# Shaping a nanobody against an Aureobasidium cupin

The surface covered by this nanobody was mostly β-strand, with an adjoining loop, and offered a mix of aromatic, polar and charged side chains. It belonged to a cupin 2 conserved barrel domain-containing protein from Aureobasidium, and the sequence used may be just one domain of that protein.

Target: MAPKSRKEAEAEVRGWGFSHVFTWTDRPNAHYPPHTHAGVTTHLVLKGSLTLTYPDDPDPRKEQCHVGDRFDVDANKCHEVWIGPEGCTYVIGE

Starting nanobody: DVQLVESGGGLVQPGGSLRLSCAYSGSTSGIQYVDWYRQAPGKERELVAGIPVEGYSYADSTNYADSVKGRFTISRDSAKNTVYLQMNSLKPEDTAVYYCNAQKNVDLELYDYWGQGTQVTVSS

The predicted pose of the binder on its target:
């Protein structure tokens, strides 16, 4: 399966209704400790992988995201992220 | 493509302070990280501090080498396309050439761009 280009992916995320859309690449094995942001955010993975958890959920589980996966984080929802060993490139909408 | 110019190095006595500047210019769209590295004679280049330069939600994710925590502060001025390294309580062990590095996202990859370096010498 051919990877989606940055321009195509950013257009798709804008089509989902997000006004601020950009592509971000995290370095291998980066760790985002539990945190929140004020608005809803979306993420569309283009390269690499990450693992996501919601530590404040009653029975928190780790979810892996790979190329083509989308995940959204609700406003003020606490989440934690581990970036895979090859890094991760994703489009962010907020 | 991207040009990086370091300034602010010099000779200082132990306990002194210096502020390094890294001005980046050229094709700067897509720069995500600016890091300071240093290299002492006979040693490998090592990361000193790094800062994301895009307004992503995790903008407070600066990082520091253990040897400089509490003494050095990295900051940015986006209006000037400049990243600063404030170096306080300098020690002879901080003597090195300090290099600025920018990582730019081109399509789906991060590419490195290096400045020429600025000498910092901490000596009585």
């Amino acid at each position: 399966m051919a990877p989606k280009s940055r321009k195509e992916a950013e257009a798709e995320v804008r089509g989902w209704g997000f006004s601020h859309v950009f592509t971000w690449t995290d370095r291998p094995n980066a760790h985002y400790p539990p945190h929140t942001h004020a608005g809803v955010t979306t993420h569309l993975v283009l390269k690499g992988s990450l693992t996501l958890t919601y530590p404040d959920d009653p029975d928190p589980r780790k979810e892996q995201c790979h190329v083509g996966d989308r995940f959204d984080v609700d406003a003020n929802k606490c989440h934690e992220v581990w970036i895979g060993p090859e890094g991760c490139t994703y489009v962010i909408g907020e | 493509d991207v040009q990086l110019v370091e300034s602010g190095g010099g000779l200082v006595q132990p306990g002194g302070s210096l502020r390094l500047s890294c001005a980046y210019s050229g094709s700067t769209s897509g720069i995500q990280y600016v890091d300071w590295y240093r290299q002492a004679p006979g040693k490998e280049r090592e990361l000193v501090a790094g800062i994301p330069v895009e307004g992503y939600s995790y903008a407070d994710s600066t990082n520091y080498a253990d040897s400089v925590k509490g003494r050095f502060t990295i900051s940015r001025d986006s209006a000037k396309n400049t990243v600063y390294l404030q170096m306080n309580s300098l020690k002879p062990e901080d003597t090195a050439v300090y290099y600025c590095n920018a990582q730019k996202n081109v399509d789906l990859e991060l590419y490195d761009y290096w400045g020429q370096g600025t000498q910092v010498t901490v000596s009585s």

All structures and binding outcomes here came from computer prediction, not experiment. Residues are numbered sequentially along each chain, without an antibody numbering scheme.

At the start, the binder's CDR1 lay against target W24, T25 and R27. CDR2 reached target F22, W24 and nearby histidines, while CDR3 met T25, R27, L46, K47 and T89. Each candidate was built from and compared with the template, the best design so far.

## 1. E54→R/S57→R

Once E54→R/S57→R was made, the binder was predicted to grip more tightly than the starting design. In CDR2, position 54 stayed against target W24. S57 had only grazed target H37, whereas the longer arginine rested against H37 and H43 and hydrogen-bonded to H43. Binder D107 also gained a backbone hydrogen bond to target R6. Neither change could be credited alone, and both entered the template.

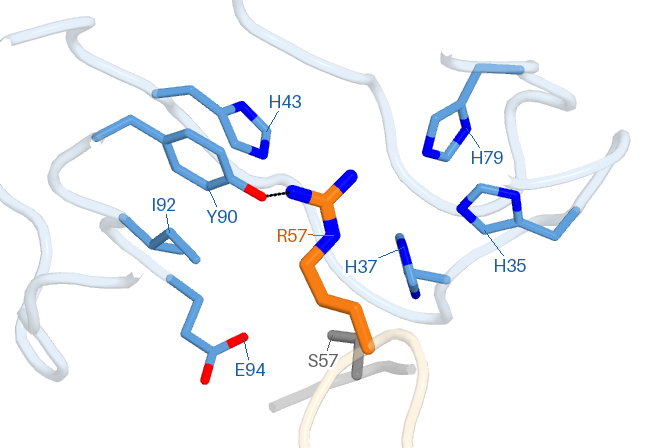
S57→R near target H37 and H43, with the old side chain gray, the new one orange and target residues blue. In every panel, a dashed line is a polar contact in that particular model; the description keeps to bonds found in a majority of the models.

## 2. R54→L/Q103→A

With R54→L/Q103→A, the modelled binder held the target far less firmly. Leucine added contact with target F22, but alanine in CDR3 could not make glutamine's hydrogen bond to target R27. Binder D35 lost its salt bridge to R27, although D112 formed one. Disruption around R27 was a plausible cause, but the changes were not separated.

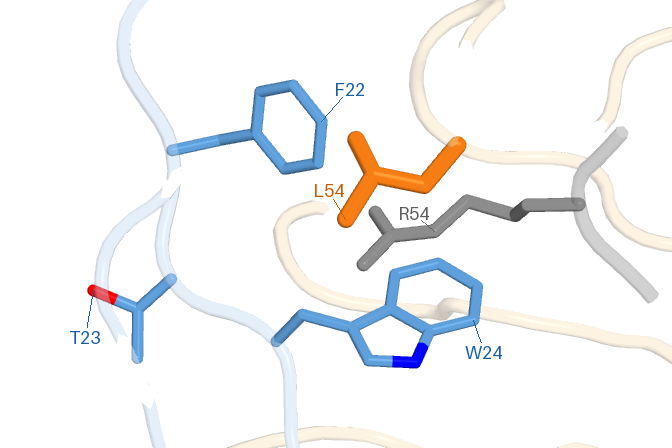
R54→L beside target F22, T23 and W24.

## 3. N105→L

When N105→L was applied, predicted binding strengthened. This CDR3 position traded a hydrogen bond to target T25 for nonpolar contact with T23 and W24, while binder R57 gained a salt bridge to target D26. Covering the tryptophan was probably worth more than a polar bond that water could replace. This candidate became the template.

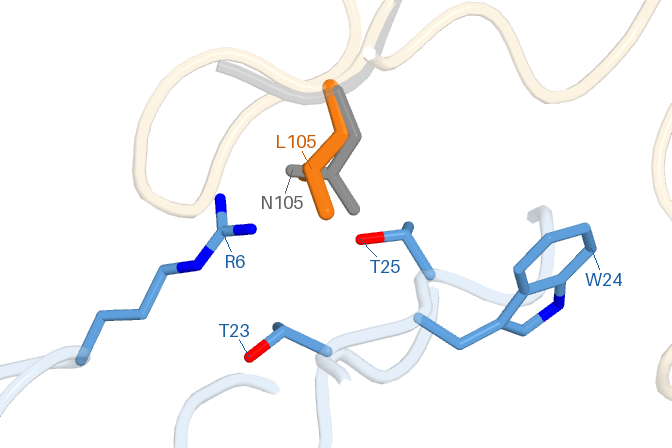
N105→L among target R6, T23, W24 and T25.

## 4. Q32→I

Against the template, Q32→I lost on predicted affinity. Isoleucine kept this CDR1 position against target W24, but had no amide to hydrogen-bond to the backbone of T25. Extra nonpolar contact with T25 apparently did not compensate.

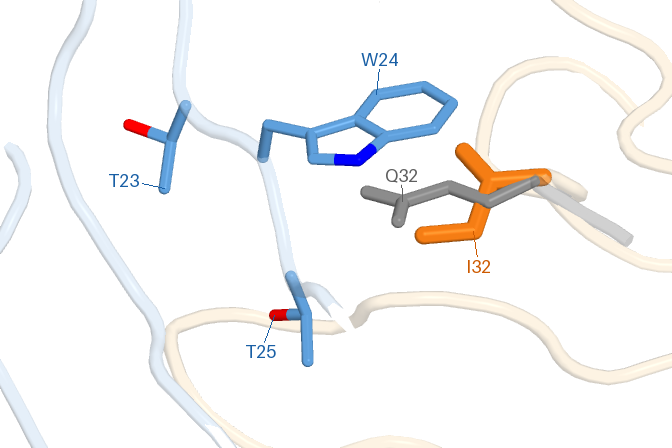
Q32→I beside target T23, W24 and T25.

## 5. Y33→S

Y33→S was computed to be highly unfavorable. The CDR1 tyrosine had lain against target W24 and R27 and hydrogen-bonded to W24 and the T25 backbone. Serine merely brushed W24, the binder shifted, and binder D35 lost its bridge to R27. The large ring seemed to help seat the whole interface.

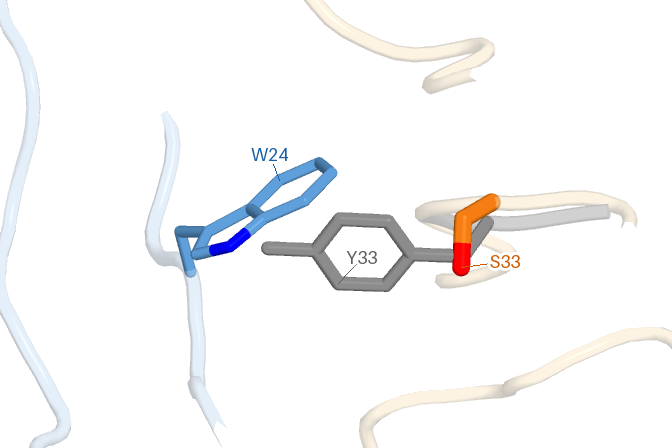
Y33→S near target W24, with the old binder laid onto the new pose.

## 6. L108→I

Once L108→I was made, the expected grip was about as tight as the template's. Both isomers in CDR3 touched target L46 and T89 and kept a backbone hydrogen bond to T89, and isoleucine also reached R6. The patch appeared to accept either shape. Binder R57 lost its bridge to target D26 without evident net cost. The template kept leucine.

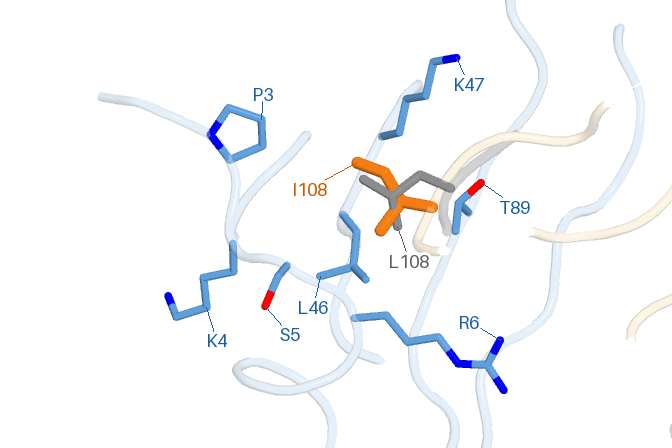
L108→I near target R6, L46, K47 and T89.

## 7. D107→E

With D107→E, the binder was predicted to hold about as firmly as before. Aspartate had used its backbone to hydrogen-bond to target R6, while glutamate made only glancing contact. That CDR3 bond probably contributed little, and the template was unchanged.

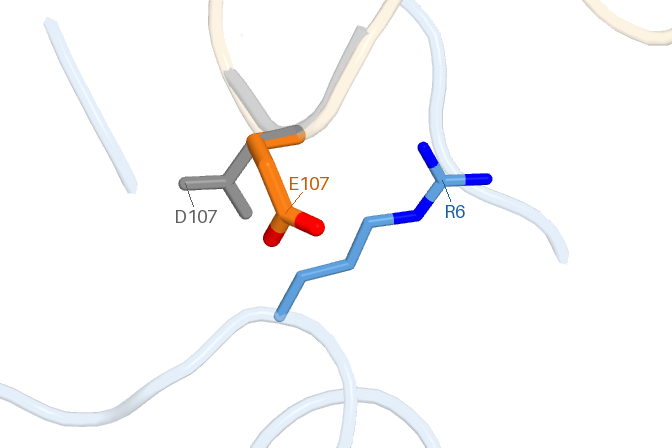
D107→E next to target R6.

## 8. D35→F

When D35→F was applied, modelled binding weakened sharply. The CDR1 aspartate had formed a salt bridge with target R27, which a bulky, uncharged ring cannot do. This candidate could not be placed reliably on the target, so that explanation rested on the template's contacts.

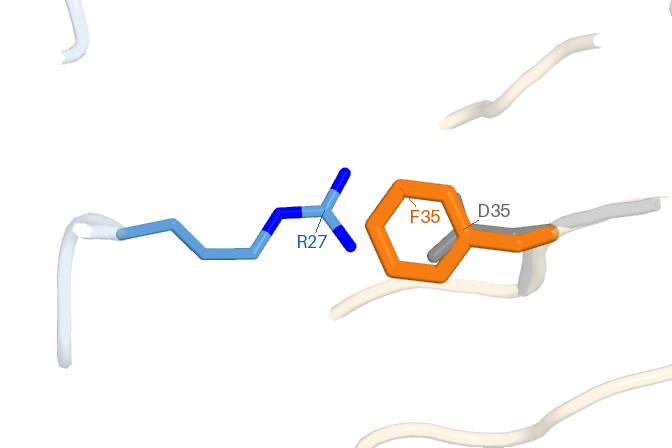
D35→F near target R27, with the variant laid onto the earlier design's pose.

## 9. Y33→G

Y33→G fell far behind the template in predicted affinity. With no side chain, the position lost steady contact with the target. The binder shifted, and its D35 again parted from target R27. As with serine, a small residue apparently could not replace the ring.

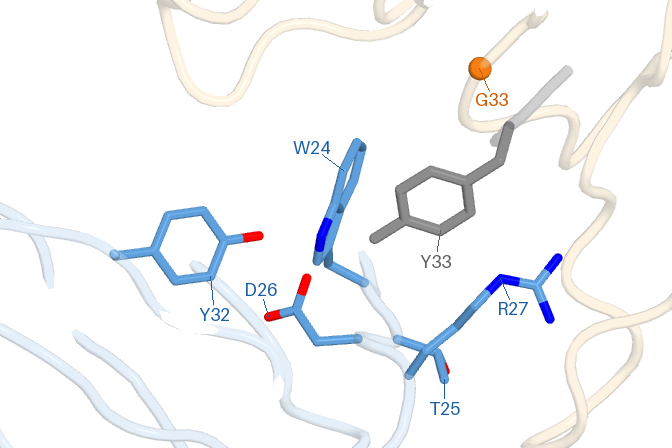
Y33→G near target W24, T25 and R27.

## 10. Q103→D

The prediction for Q103→D was strongly unfavorable. The hydrogen bond to target R27 became a salt bridge, which might look like a gain. Binder R57 lost contact with target D26, Y32 and Y90, but it had also done so in candidate 6 without harm, so the contacts did not explain the drop. Perhaps another acid near binder D35 was costly to bury.

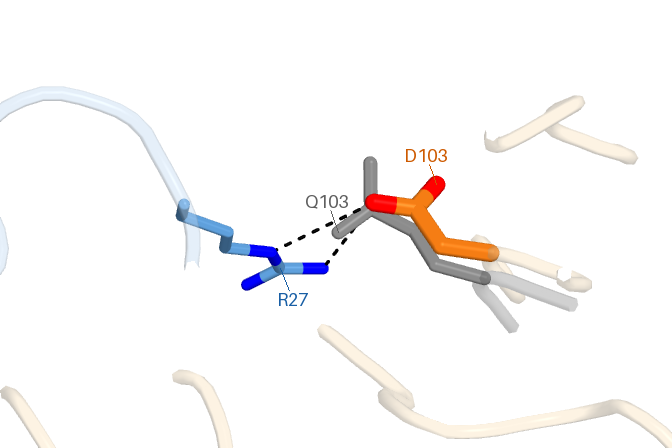
Q103→D beside target R27.

## 11. Y56→L/D107→W

Once Y56→L/D107→W was made, the predicted grip loosened. The CDR2 tyrosine had touched target F22, W24 and I92 and hydrogen-bonded to H43, whereas leucine kept only W24. Tryptophan at 107 retained the backbone bond to target R6 and added contact with S5. The lost tyrosine was the likelier cause, though neither change was tested alone.

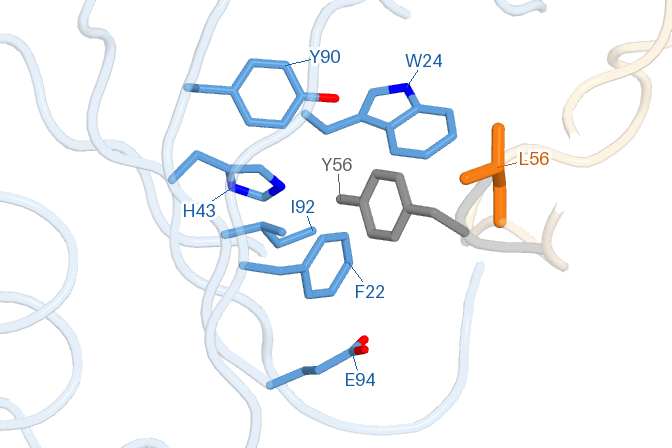
Y56→L among target F22, W24, H43 and I92.

## 12. L105→V

With L105→V, the computed hold was much weaker. Leucine had nestled against target T23 and W24, but the shorter valine only skimmed R6, T23 and T25. Together with the original asparagine, this suggested that the position needed both nonpolar character and enough reach to meet W24.

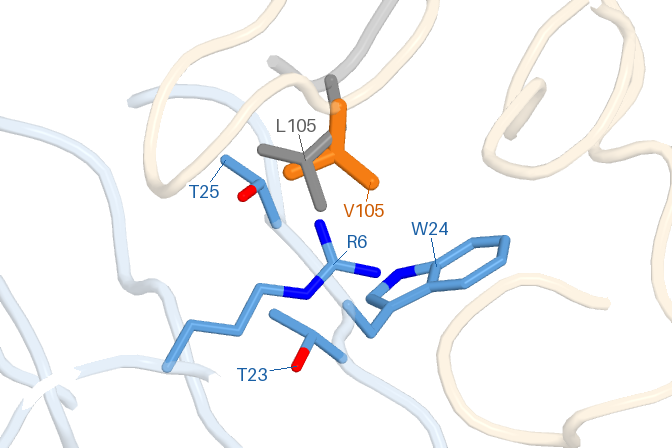
L105→V near target R6, T23, W24 and T25.

## 13. D35→E

When D35→E was applied, predicted binding fell steeply. The salt bridge to target R27 survived, but the binder shifted, losing hydrogen bonds from its Y33 to target W24 and its Y56 to target H43. The extra methylene probably forced this adjustment, so matching the charge was not enough.

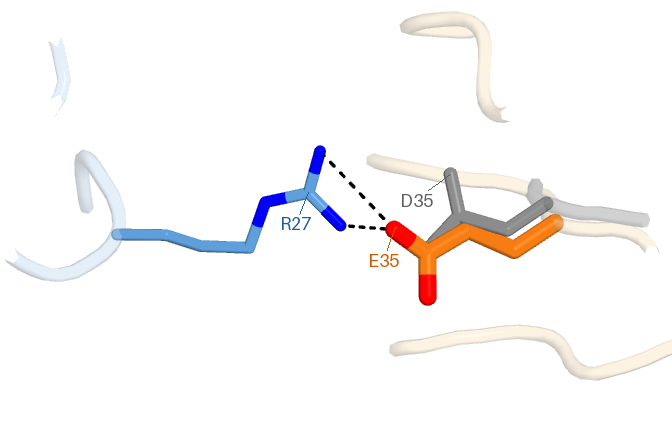
D35→E beside target R27.

## 14. Q32→P

Against the template, Q32→P lost heavily on predicted affinity. Glutamine had touched target W24 and bonded to the T25 backbone. Proline cannot donate that bond and may also have distorted CDR1, but no dependable placement emerged to show this.

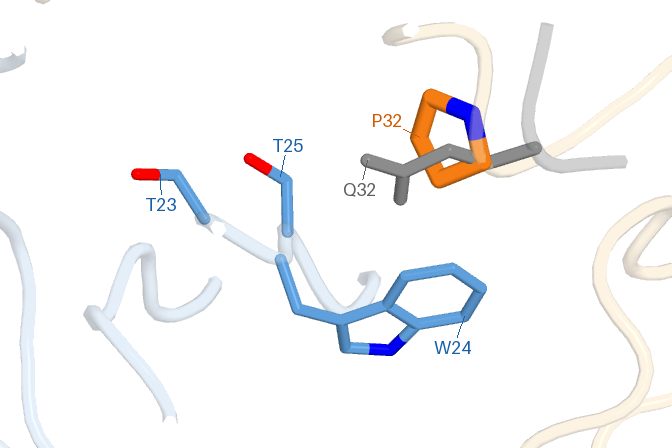
Q32→P near target T23, W24 and T25.

## 15. Y33→N/E109→R

Y33→N/E109→R was modelled as very unfavorable. It removed the ring at 33 and replaced the CDR3 glutamate, which had formed a salt bridge with target K47, with a positive charge that could repel that lysine. The binder's position was too uncertain to read contacts from, and either change could have contributed.

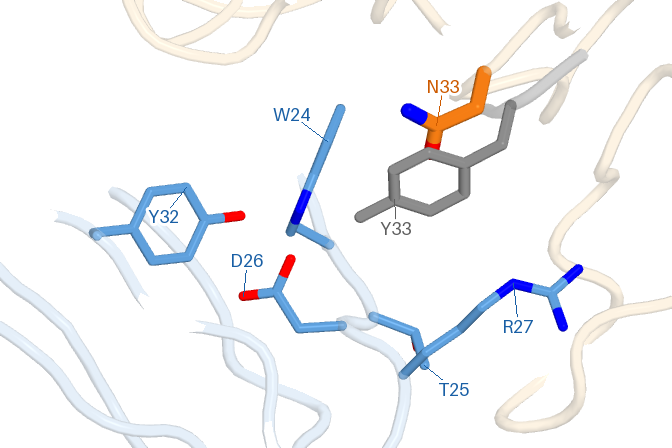
Y33→N near target W24, T25 and R27.

## 16. L110→F

Once L110→F was made, the binder was expected to grip more loosely. The CDR3 leucine had touched target T25 and R27, while phenylalanine kept only T25. Binder L105 also lost contact with target W24, suggesting that the larger ring disturbed the loop's fit.

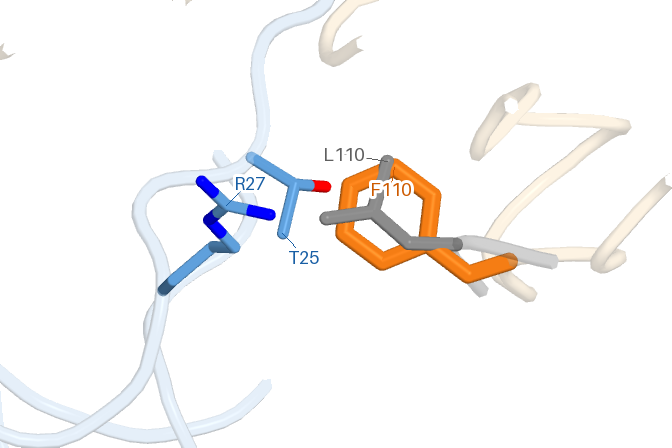
L110→F beside target T25 and R27.

## 17. Y33→W

With Y33→W, the modelled hold was less firm. Tryptophan still lay against target W24 and R27, but lacked tyrosine's hydrogen bonds to W24 and the T25 backbone. The loss was milder than with serine or glycine, suggesting that an aromatic ring did part of the job and tyrosine's polar contacts added to it.

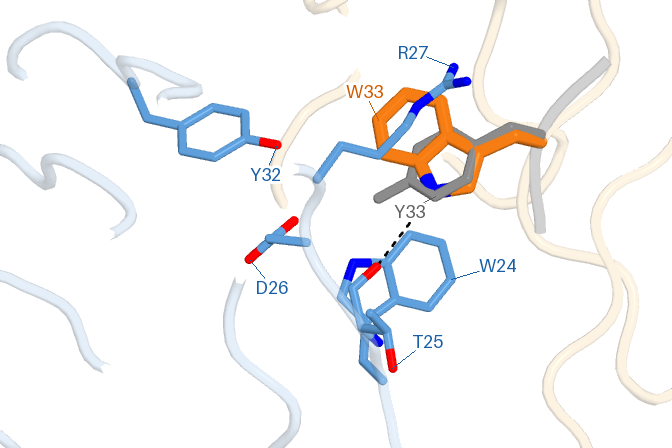
Y33→W near target W24, T25 and R27.

## 18. P52→I

When P52→I was applied, predicted binding strengthened. In the template, this CDR2 proline had no steady target contact, whereas isoleucine settled against W24. The binder shifted: its Y33 left target W24, its Y56 left F22, and its Y58 gained a hydrogen bond to E94. New nonpolar cover for W24 may have driven the gain, though the shift made this hard to isolate. The change was kept.

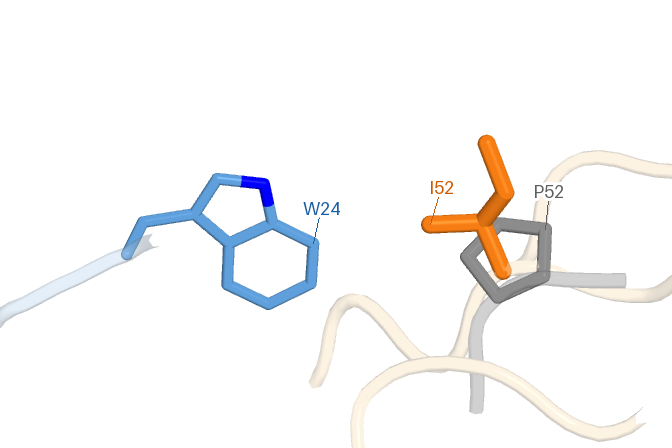
P52→I beside target W24.

## The resulting design

Candidate 18, carrying P52→I/E54→R/S57→R/N105→L, was the best overall. It was predicted to bind far better than the start, with a confidently modelled interface.

Final nanobody: DVQLVESGGGLVQPGGSLRLSCAYSGSTSGIQYVDWYRQAPGKERELVAGIIVRGYRYADSTNYADSVKGRFTISRDSAKNTVYLQMNSLKPEDTAVYYCNAQKLVDLELYDYWGQGTQVTVSS

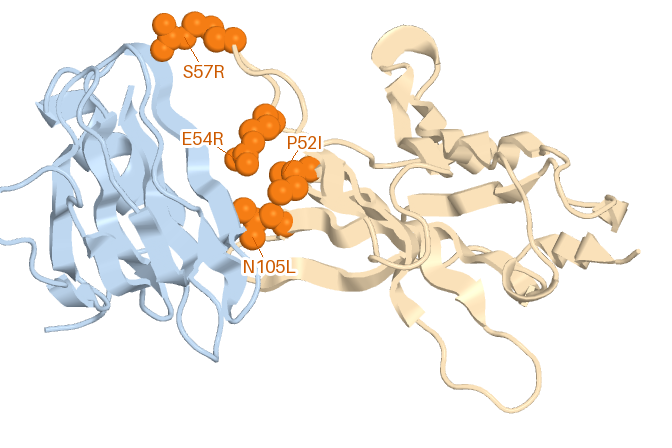
The final complex, with the target pale blue, the binder pale orange and side chains that differ from the start as orange spheres.

## What this target wants

The predictions favored covering target W24 with nonpolar side chains that could reach it, here binder I52 and L105. They also favored hydrogen bonds to the neighboring T25 backbone from binder Q32 and Y33. Around target R27, the preferred set was the ring of Y33, a short acid at 35 and a neutral glutamine at 103.

Further along CDR3, leucine or isoleucine at 108 suited target L46 and T89, and leucine at 110 suited T25. Binder E109 paired with target K47, though it was never tested alone, and position 107 tolerated either acid. In CDR2, Y56 and Y58 ended up at target H20 and E94. R54 and R57 were not among the final contacts, so their lasting value was uncertain.

The predictions disfavored replacing binder Q32, Y33 or D35, shortening L105, enlarging L110, or making position 103 acidic. Keeping or adding a salt bridge did not guarantee better predicted binding, as side-chain length and fit appeared to matter just as much.